Q: The target is a MarR family transcriptional regulator, with this sequence: MTIYIQRIYDDTQIEGIRILVDRVWPRGISKDKANLDYWLKDIAPTSHLRKWFNHDPQLYAAFTEKYKKELRENEQQRQAFDELKSIIKQSNQDIVLLFGSKDKDHNQAVVLQNSFY

The starting binder is a 121-residue nanobody, numbered sequentially rather than by an antibody scheme: QVQLVETGGGLVQPGGSLRLSCTASGFDLENARNNWVRQAPGKGLEWLSSIAAMGASTTYADSVKGRFTISRDNAKNTLYLQMNSLQPDDTAVYFCARGPAPGRLGGLLYWGQGTQVTVSS

The two are predicted to dock like this:
Amino acid sequence: MTIYIQRIYDDTQIEGIRILVDRVWPRGISKDKANLDYWLKDIAPTSHLRKWFNHDPQLYAAFTEKYKKELRENEQQRQAFDELKSIIKQSNQDIVLLFGSKDKDHNQAVVLQNSFY
Amino acid sequence: QVQLVETGGGLVQPGGSLRLSCTASGFDLENARNNWVRQAPGKGLEWLSSIAAMGASTTYADSVKGRFTISRDNAKNTLYLQMNSLQPDDTAVYFCARGPAPGRLGGLLYWGQGTQVTVSS
């Protein structure tokens, strides 16, 4: 079982359990064509943390530590993270964490993927 | 405090129709794939239908395609199964379930208590 990350805007879809990890629905994505198994919107960084990060790669190390703290301490984010852990623990399929950001290397899906390796 | 409650089962004659409901509390139905499954007497679980998270994309088992329709009312947090042209072989306990298709997430699928459907003359 492999945990993939993929931009939801990519032309091809990786096969597996499809989980969107953005807080806000990605602009221009059809809900019917997305074919999601889950939208774990509460797992995403808070709006405050997202605005602070503002896609700045120089802030990514600090972003990672702040986001991990949110996942431990914020009740809604912790519950969503526990659900993700359970899906992964019991899955006999690959997992696909979907995100909208153009920066494939500096986003919340990378942080989540790394939590399991 | 997640709960799923199925209702709408009962006794119906062959060829009849029933509409099952499944009301969720403690979470939003629309943010995960929802399923209907059934268990006939002495049989294992049979997956019947699913509806994707956030959308209206649906899939059906061949045994019910064309007779059953899954739908979701997000405002009421309720999943439905419209069952038409019922036959004795459709007699079972019907469950709604949250998660991917059956057999993968047994511990993560939230199940209702089920509702009995009996098709008999």

Where does it sit?

A: Mainly along target residues K31 to W39. The binder's N31 and R33 in CDR1 and A53 in CDR2 pair backbone to backbone with target W39, D37 and L36, respectively, while its M54 rests against target W25, K31 and W39. In CDR3, R98 forms a salt bridge with target E83. All structures and outcomes here are computed predictions, not laboratory measurements.

Q: What happens in the first round, with A52R in CDR2 and R104N in CDR3?

A: The pair is predicted to be beneficial and becomes the working design, on which further replacements build. A52 only grazes target L36, whereas the longer R52 lies against target N35 and hydrogen-bonds to it, taking over from binder R33. Position 104 stays marginal. Arginine's reach plausibly helps, but neither replacement is isolated.

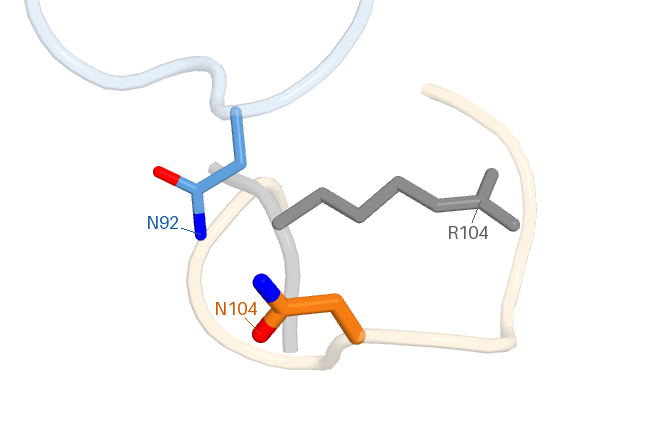
R104N near target N92, with the old binder laid onto the new pose; the old side chain is gray, the new one orange and target residues blue. Here and below, any dashes link polar atoms that lie close in one sampled model; a bond that most other predictions lack is treated as absent in the text.

Q: How about A32V in CDR1 with L109F in CDR3?

A: They come out far behind in the prediction and are dropped. V32 meets target Y38 as alanine does, and F109 adds target I87 to leucine's S86 and Q90. Binder A53 loses target Y38, but the contacts do not explain so large a setback.

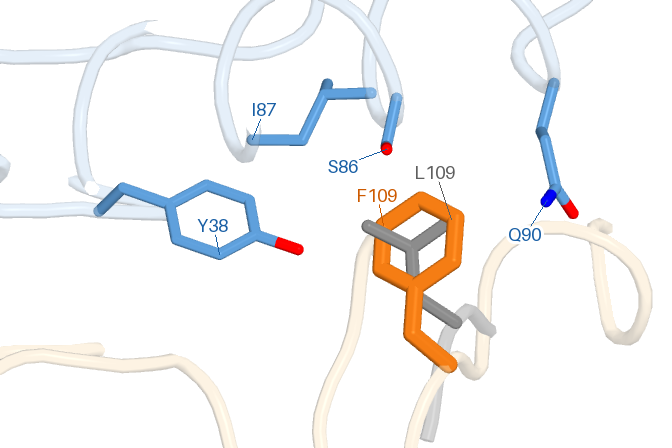
L109F with target Y38, S86, I87 and Q90.

Q: And R33Y in CDR1 with G55E in CDR2?

A: That combination is predicted to be strongly deleterious, so the working design stands. Y33 still touches target D37 but lacks arginine's salt bridge and backbone hydrogen bond. E55 puts a negative charge near target D32, and binder A53 loses its pairing with target L36. Either replacement could suit this acidic patch poorly.

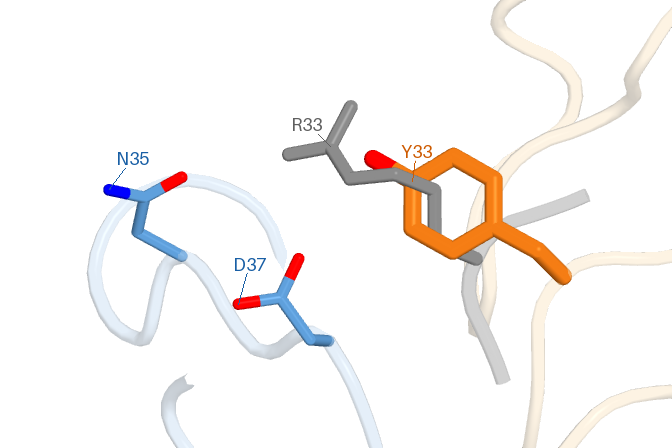
R33Y beside target N35 and D37.

Q: What does A56S do in CDR2?

A: It comes out ahead in the prediction and is kept. The backbone hydrogen bond to target D32 remains, and serine's hydroxyl adds another to the same residue. A side chain with a polar group may suit the aspartate's surroundings better than alanine's methyl.

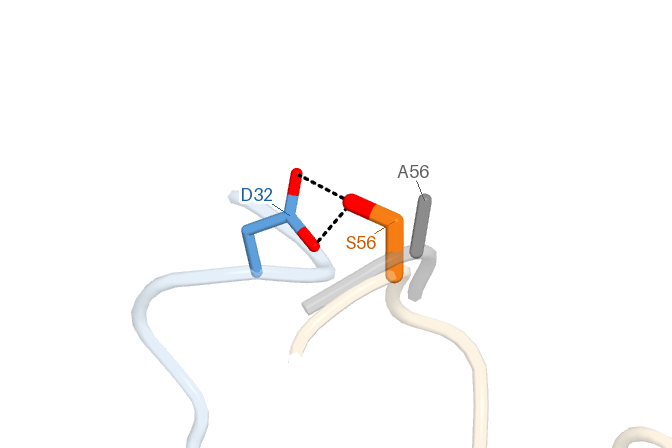
A56S beside target D32.

Q: What about N34T in CDR1?

A: It is predicted to be deleterious and is discarded. Neither side chain makes lasting contact with the target, so the interface offers no explanation. An effect on the loop's shape is possible.

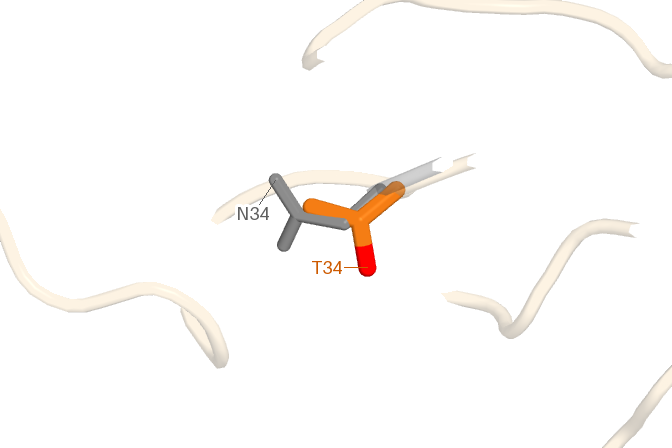
N34T, with no target residue close enough to draw.

Q: How do N104Y and G107L fare in CDR3?

A: Together they are predicted to be beneficial, and both join the working design. N104 hydrogen-bonds to target N92 at this stage; Y104 instead leans on it and bonds to the backbone of target Q90. L107 covers target I87, Q90 and S91, where glycine has no lasting contact, and binder R98 gains target Y38. The larger side chains seem to fill space around the end of the target's helix, though their shares are unknown.

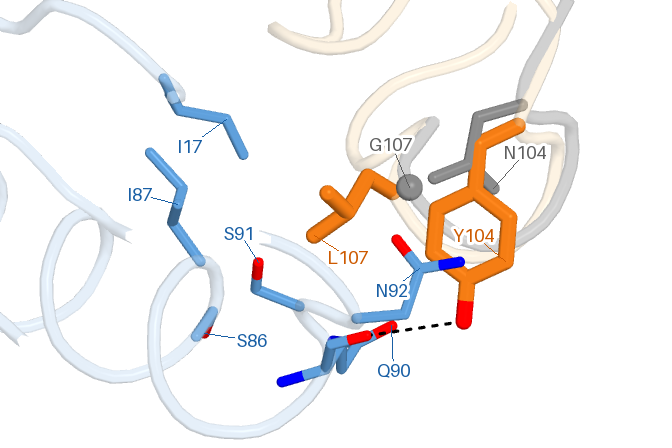
G107L and N104Y with target I17, S86, I87, Q90, S91 and N92.

Q: What follows from G55Q in CDR2 plus R98S in CDR3?

A: This variant comes out behind in the prediction and is set aside. Q55, like glycine, only skims target K31 and D32. S98 gives up arginine's salt bridge to target E83 and its contacts with Y38. Binder Y110 and F27 pick up those partners, but R33 and R52 lose contacts with target D37. Shortening R98 is the likelier cause, though it is not isolated.

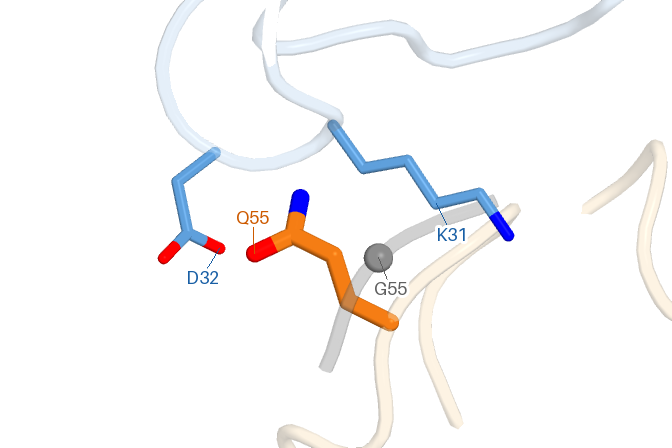
G55Q near target K31 and D32.

Q: And A32F alone, in CDR1?

A: Phenylalanine comes out ahead in the prediction and is carried forward. It keeps alanine's contact with target Y38 and extends to L40, although binder R98 loses its hydrogen bond to Y38. The ring apparently reaches hydrophobic surface that neither alanine nor the earlier valine spans.

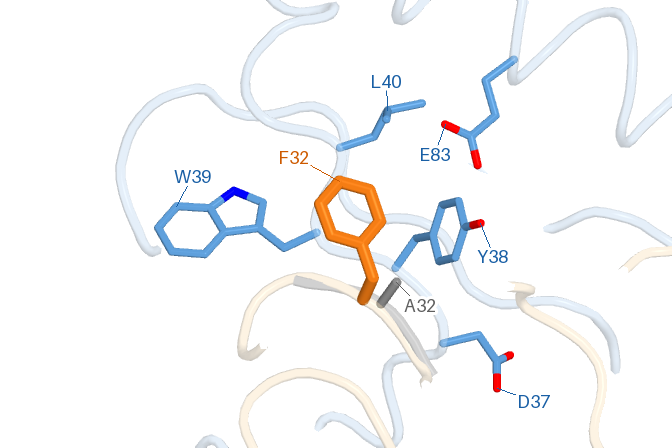
A32F among target D37, Y38, W39, L40 and E83.

Q: What about R52S in CDR2 with Y104R in CDR3?

A: The pair is predicted to be strongly deleterious and is not kept. S52 still touches target N35 but lacks the hydrogen bond to its backbone and the salt bridge to target D37 that R52 now makes. R104 trades tyrosine's contacts with target Q90 and N92 for Q93. Both loops lose polar anchors, so either may be responsible.

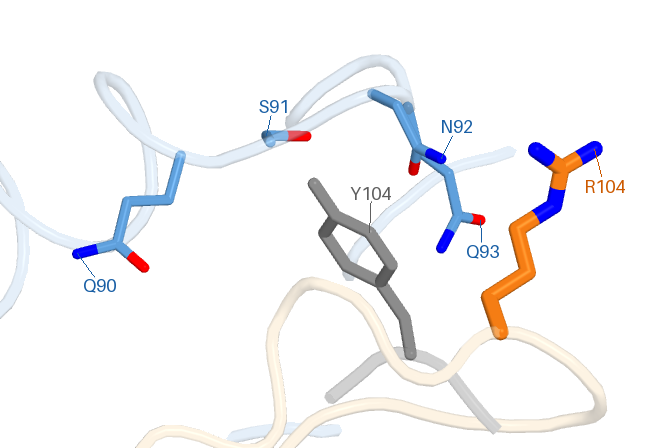
Y104R near target Q90, S91, N92 and Q93.

Q: How does Y110R do in CDR3?

A: It is predicted to be neutral, and tyrosine stays. Arginine turns a glancing contact with target E83 into a salt bridge. Binder R98 already pairs with that glutamate, which may leave little to gain.

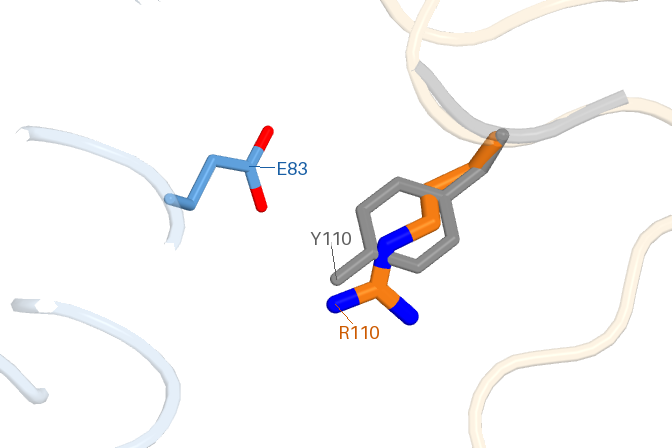
Y110R beside target E83.

Q: And Y104H in the same loop?

A: Histidine comes out about level in the prediction, leaving the working design unchanged. It hardly reaches target Q90 and N92, giving up tyrosine's hydrogen bond and packing. Those contacts therefore look dispensable, which hints that L107 matters more in their shared round.

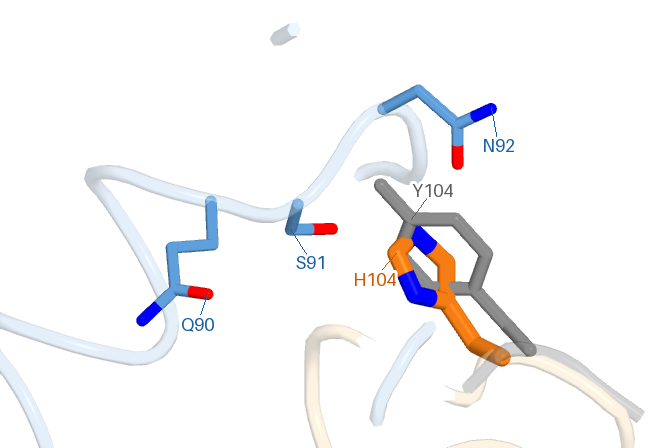
Y104H near target Q90, S91 and N92.

Q: What if R33Y is combined with Y110R?

A: The variant falls far behind in the prediction and is dropped. It cannot be placed reliably on the target, so its contacts are unknown. Since Y110R alone is neutral, suspicion falls on R33Y, which removes the charge that pairs with target D37.

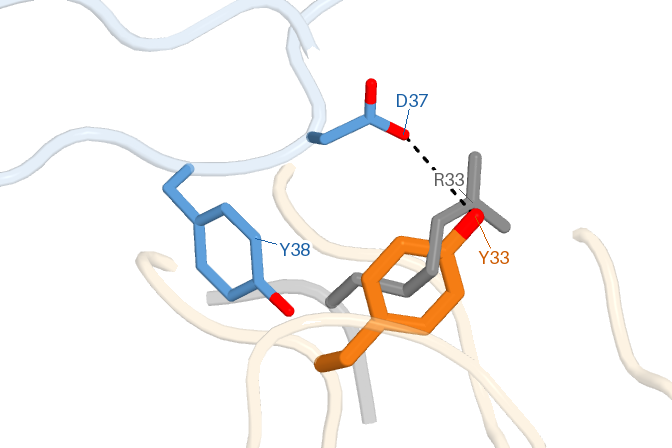
R33Y with target D37 and Y38.

Q: What does S56Y do in CDR2?

A: It is predicted to be neutral, so serine stays. Tyrosine keeps the backbone hydrogen bond to target D32 but loses the one from serine's side chain. That second bond therefore seems inessential, and the contacts do not show what makes up for it.

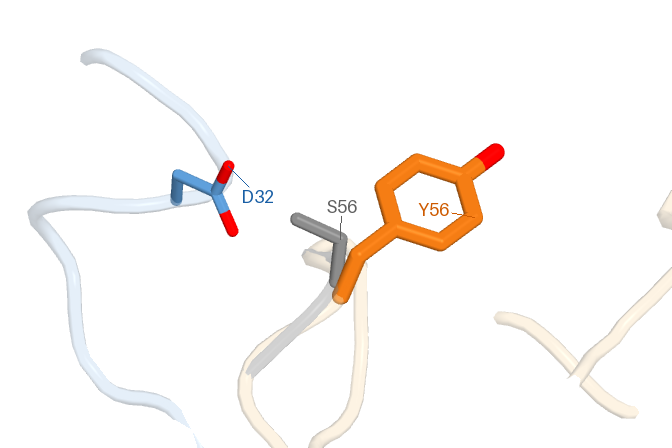
S56Y beside target D32.

Q: What about R33H in CDR1 together with R98I in CDR3?

A: These are predicted to be strongly deleterious, and both arginines stay. No trustworthy binding arrangement emerges. The replacements remove salt-bridge partners of target D37 and E83, and losing both charges is a plausible cause.

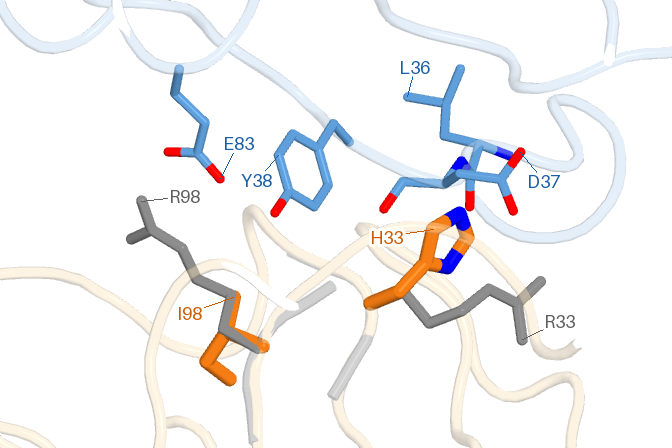
R33H and R98I, laid onto the earlier design's pose, with target L36, D37, Y38 and E83.

Q: How does M54F in CDR2 fare with Y110R?

A: The pair comes out behind in the prediction, and neither is kept. F54 retains methionine's contacts with target W25, K31 and W39 and adds L36, while R110 only brushes target E83. However, binder E30 loses a salt bridge to target K31, and R52 its bond to the target's N35 backbone. With Y110R neutral alone, the likelier cause is the rigid ring at 54 displacing its neighbors.

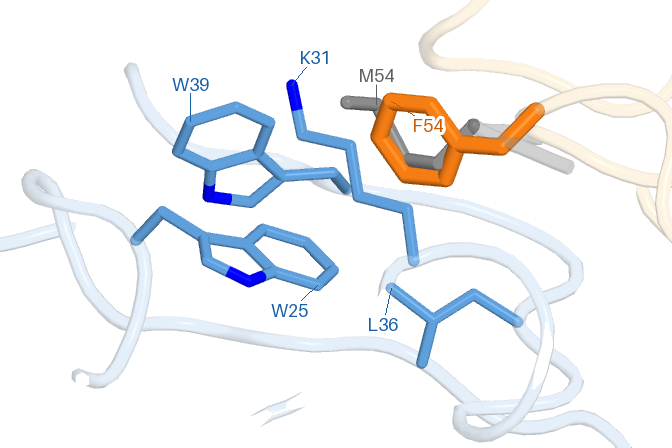
M54F with target W25, K31, L36 and W39.

Q: What do the reversions F32A and R52A do?

A: They are predicted to be strongly deleterious, so the working design stands. A32 no longer reaches target L40, and A52 gives up target N35 and D37. Binder R33 regains its hydrogen bond to N35, apparently without compensating. This supports large side chains here without separating their contributions.

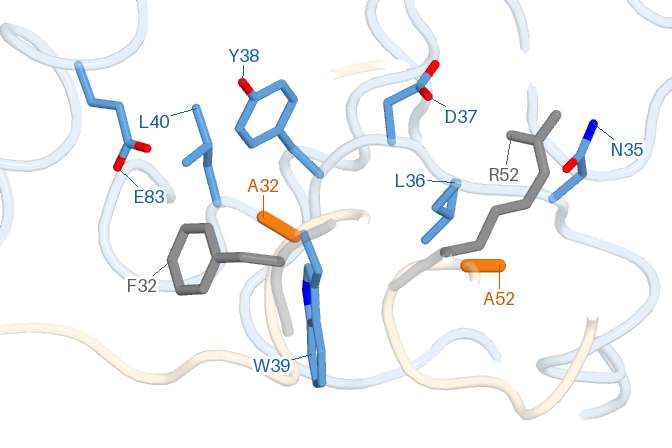
F32A and R52A with target N35 through L40 and E83.

Q: And R33K in CDR1 with M54L in CDR2?

A: The pair comes out far behind in the prediction and is discarded. K33 preserves arginine's contacts with target D37, and L54 touches the same target residues as methionine. The losses lie nearby: binder E30's salt bridge to target K31, R52's bond to the target's N35 backbone, and S56's side-chain bond to target D32. Exact shape seems to matter at one or both positions, even when the chemistry is conserved.

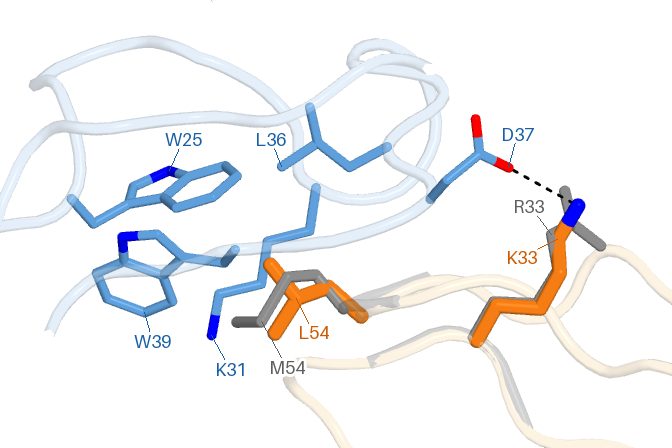
M54L and R33K with target W25, K31, L36, D37 and W39.

Q: What does A101S do in CDR3?

A: It is predicted to be neutral, and alanine stays. Serine hydrogen-bonds to target Q93, where alanine only grazes target I17 and Q93. That bond may merely replace one with water.

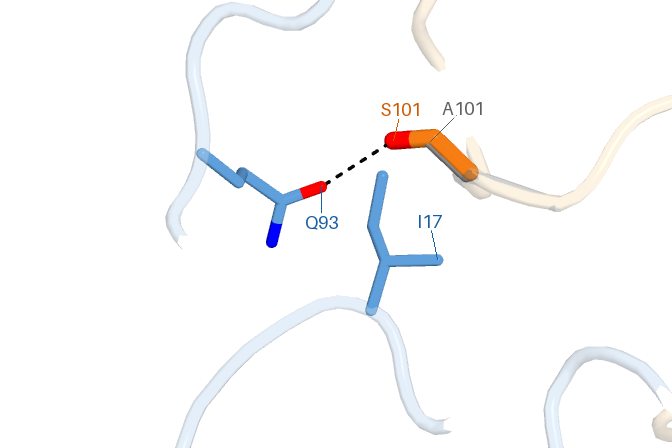
A101S near target I17 and Q93.

Q: Which design is best overall?

A: The one carrying A32F, A52R, A56S, R104Y and G107L. It comes out far ahead of the start in the prediction, with a confidently modelled interface: QVQLVETGGGLVQPGGSLRLSCTASGFDLENFRNNWVRQAPGKGLEWLSSIRAMGSSTTYADSVKGRFTISRDNAKNTLYLQMNSLQPDDTAVYFCARGPAPGYLGLLLYWGQGTQVTVSS

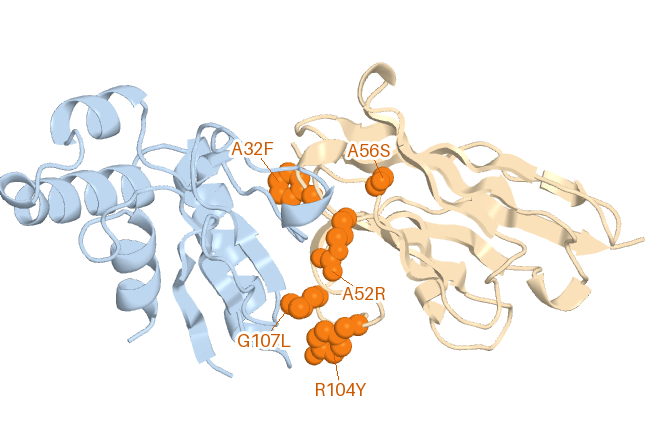
The final complex, with the target pale blue, the binder pale orange and side chains that differ from the start as orange spheres.

Q: What does this target want from a binder?

A: The predictions favor backbone pairing from binder positions 31, 33 and 53 to target W39, D37 and L36, supported by arginines: R33 and R52 at target D37, and R98 at target E83. They also favor an aromatic ring at 32 over target Y38 and L40, flexible methionine at 54 against target W25 and W39, and probably leucine at 107 near target I87. At 56, serine beats alanine and tyrosine does about as well as serine, while 101, 104 and 110 show some tolerance.

They argue against replacing those arginines or M54, and against threonine at 34 or an acid beside target D32, although much of that evidence comes from paired replacements. An extra contact alone does not ensure better predicted binding.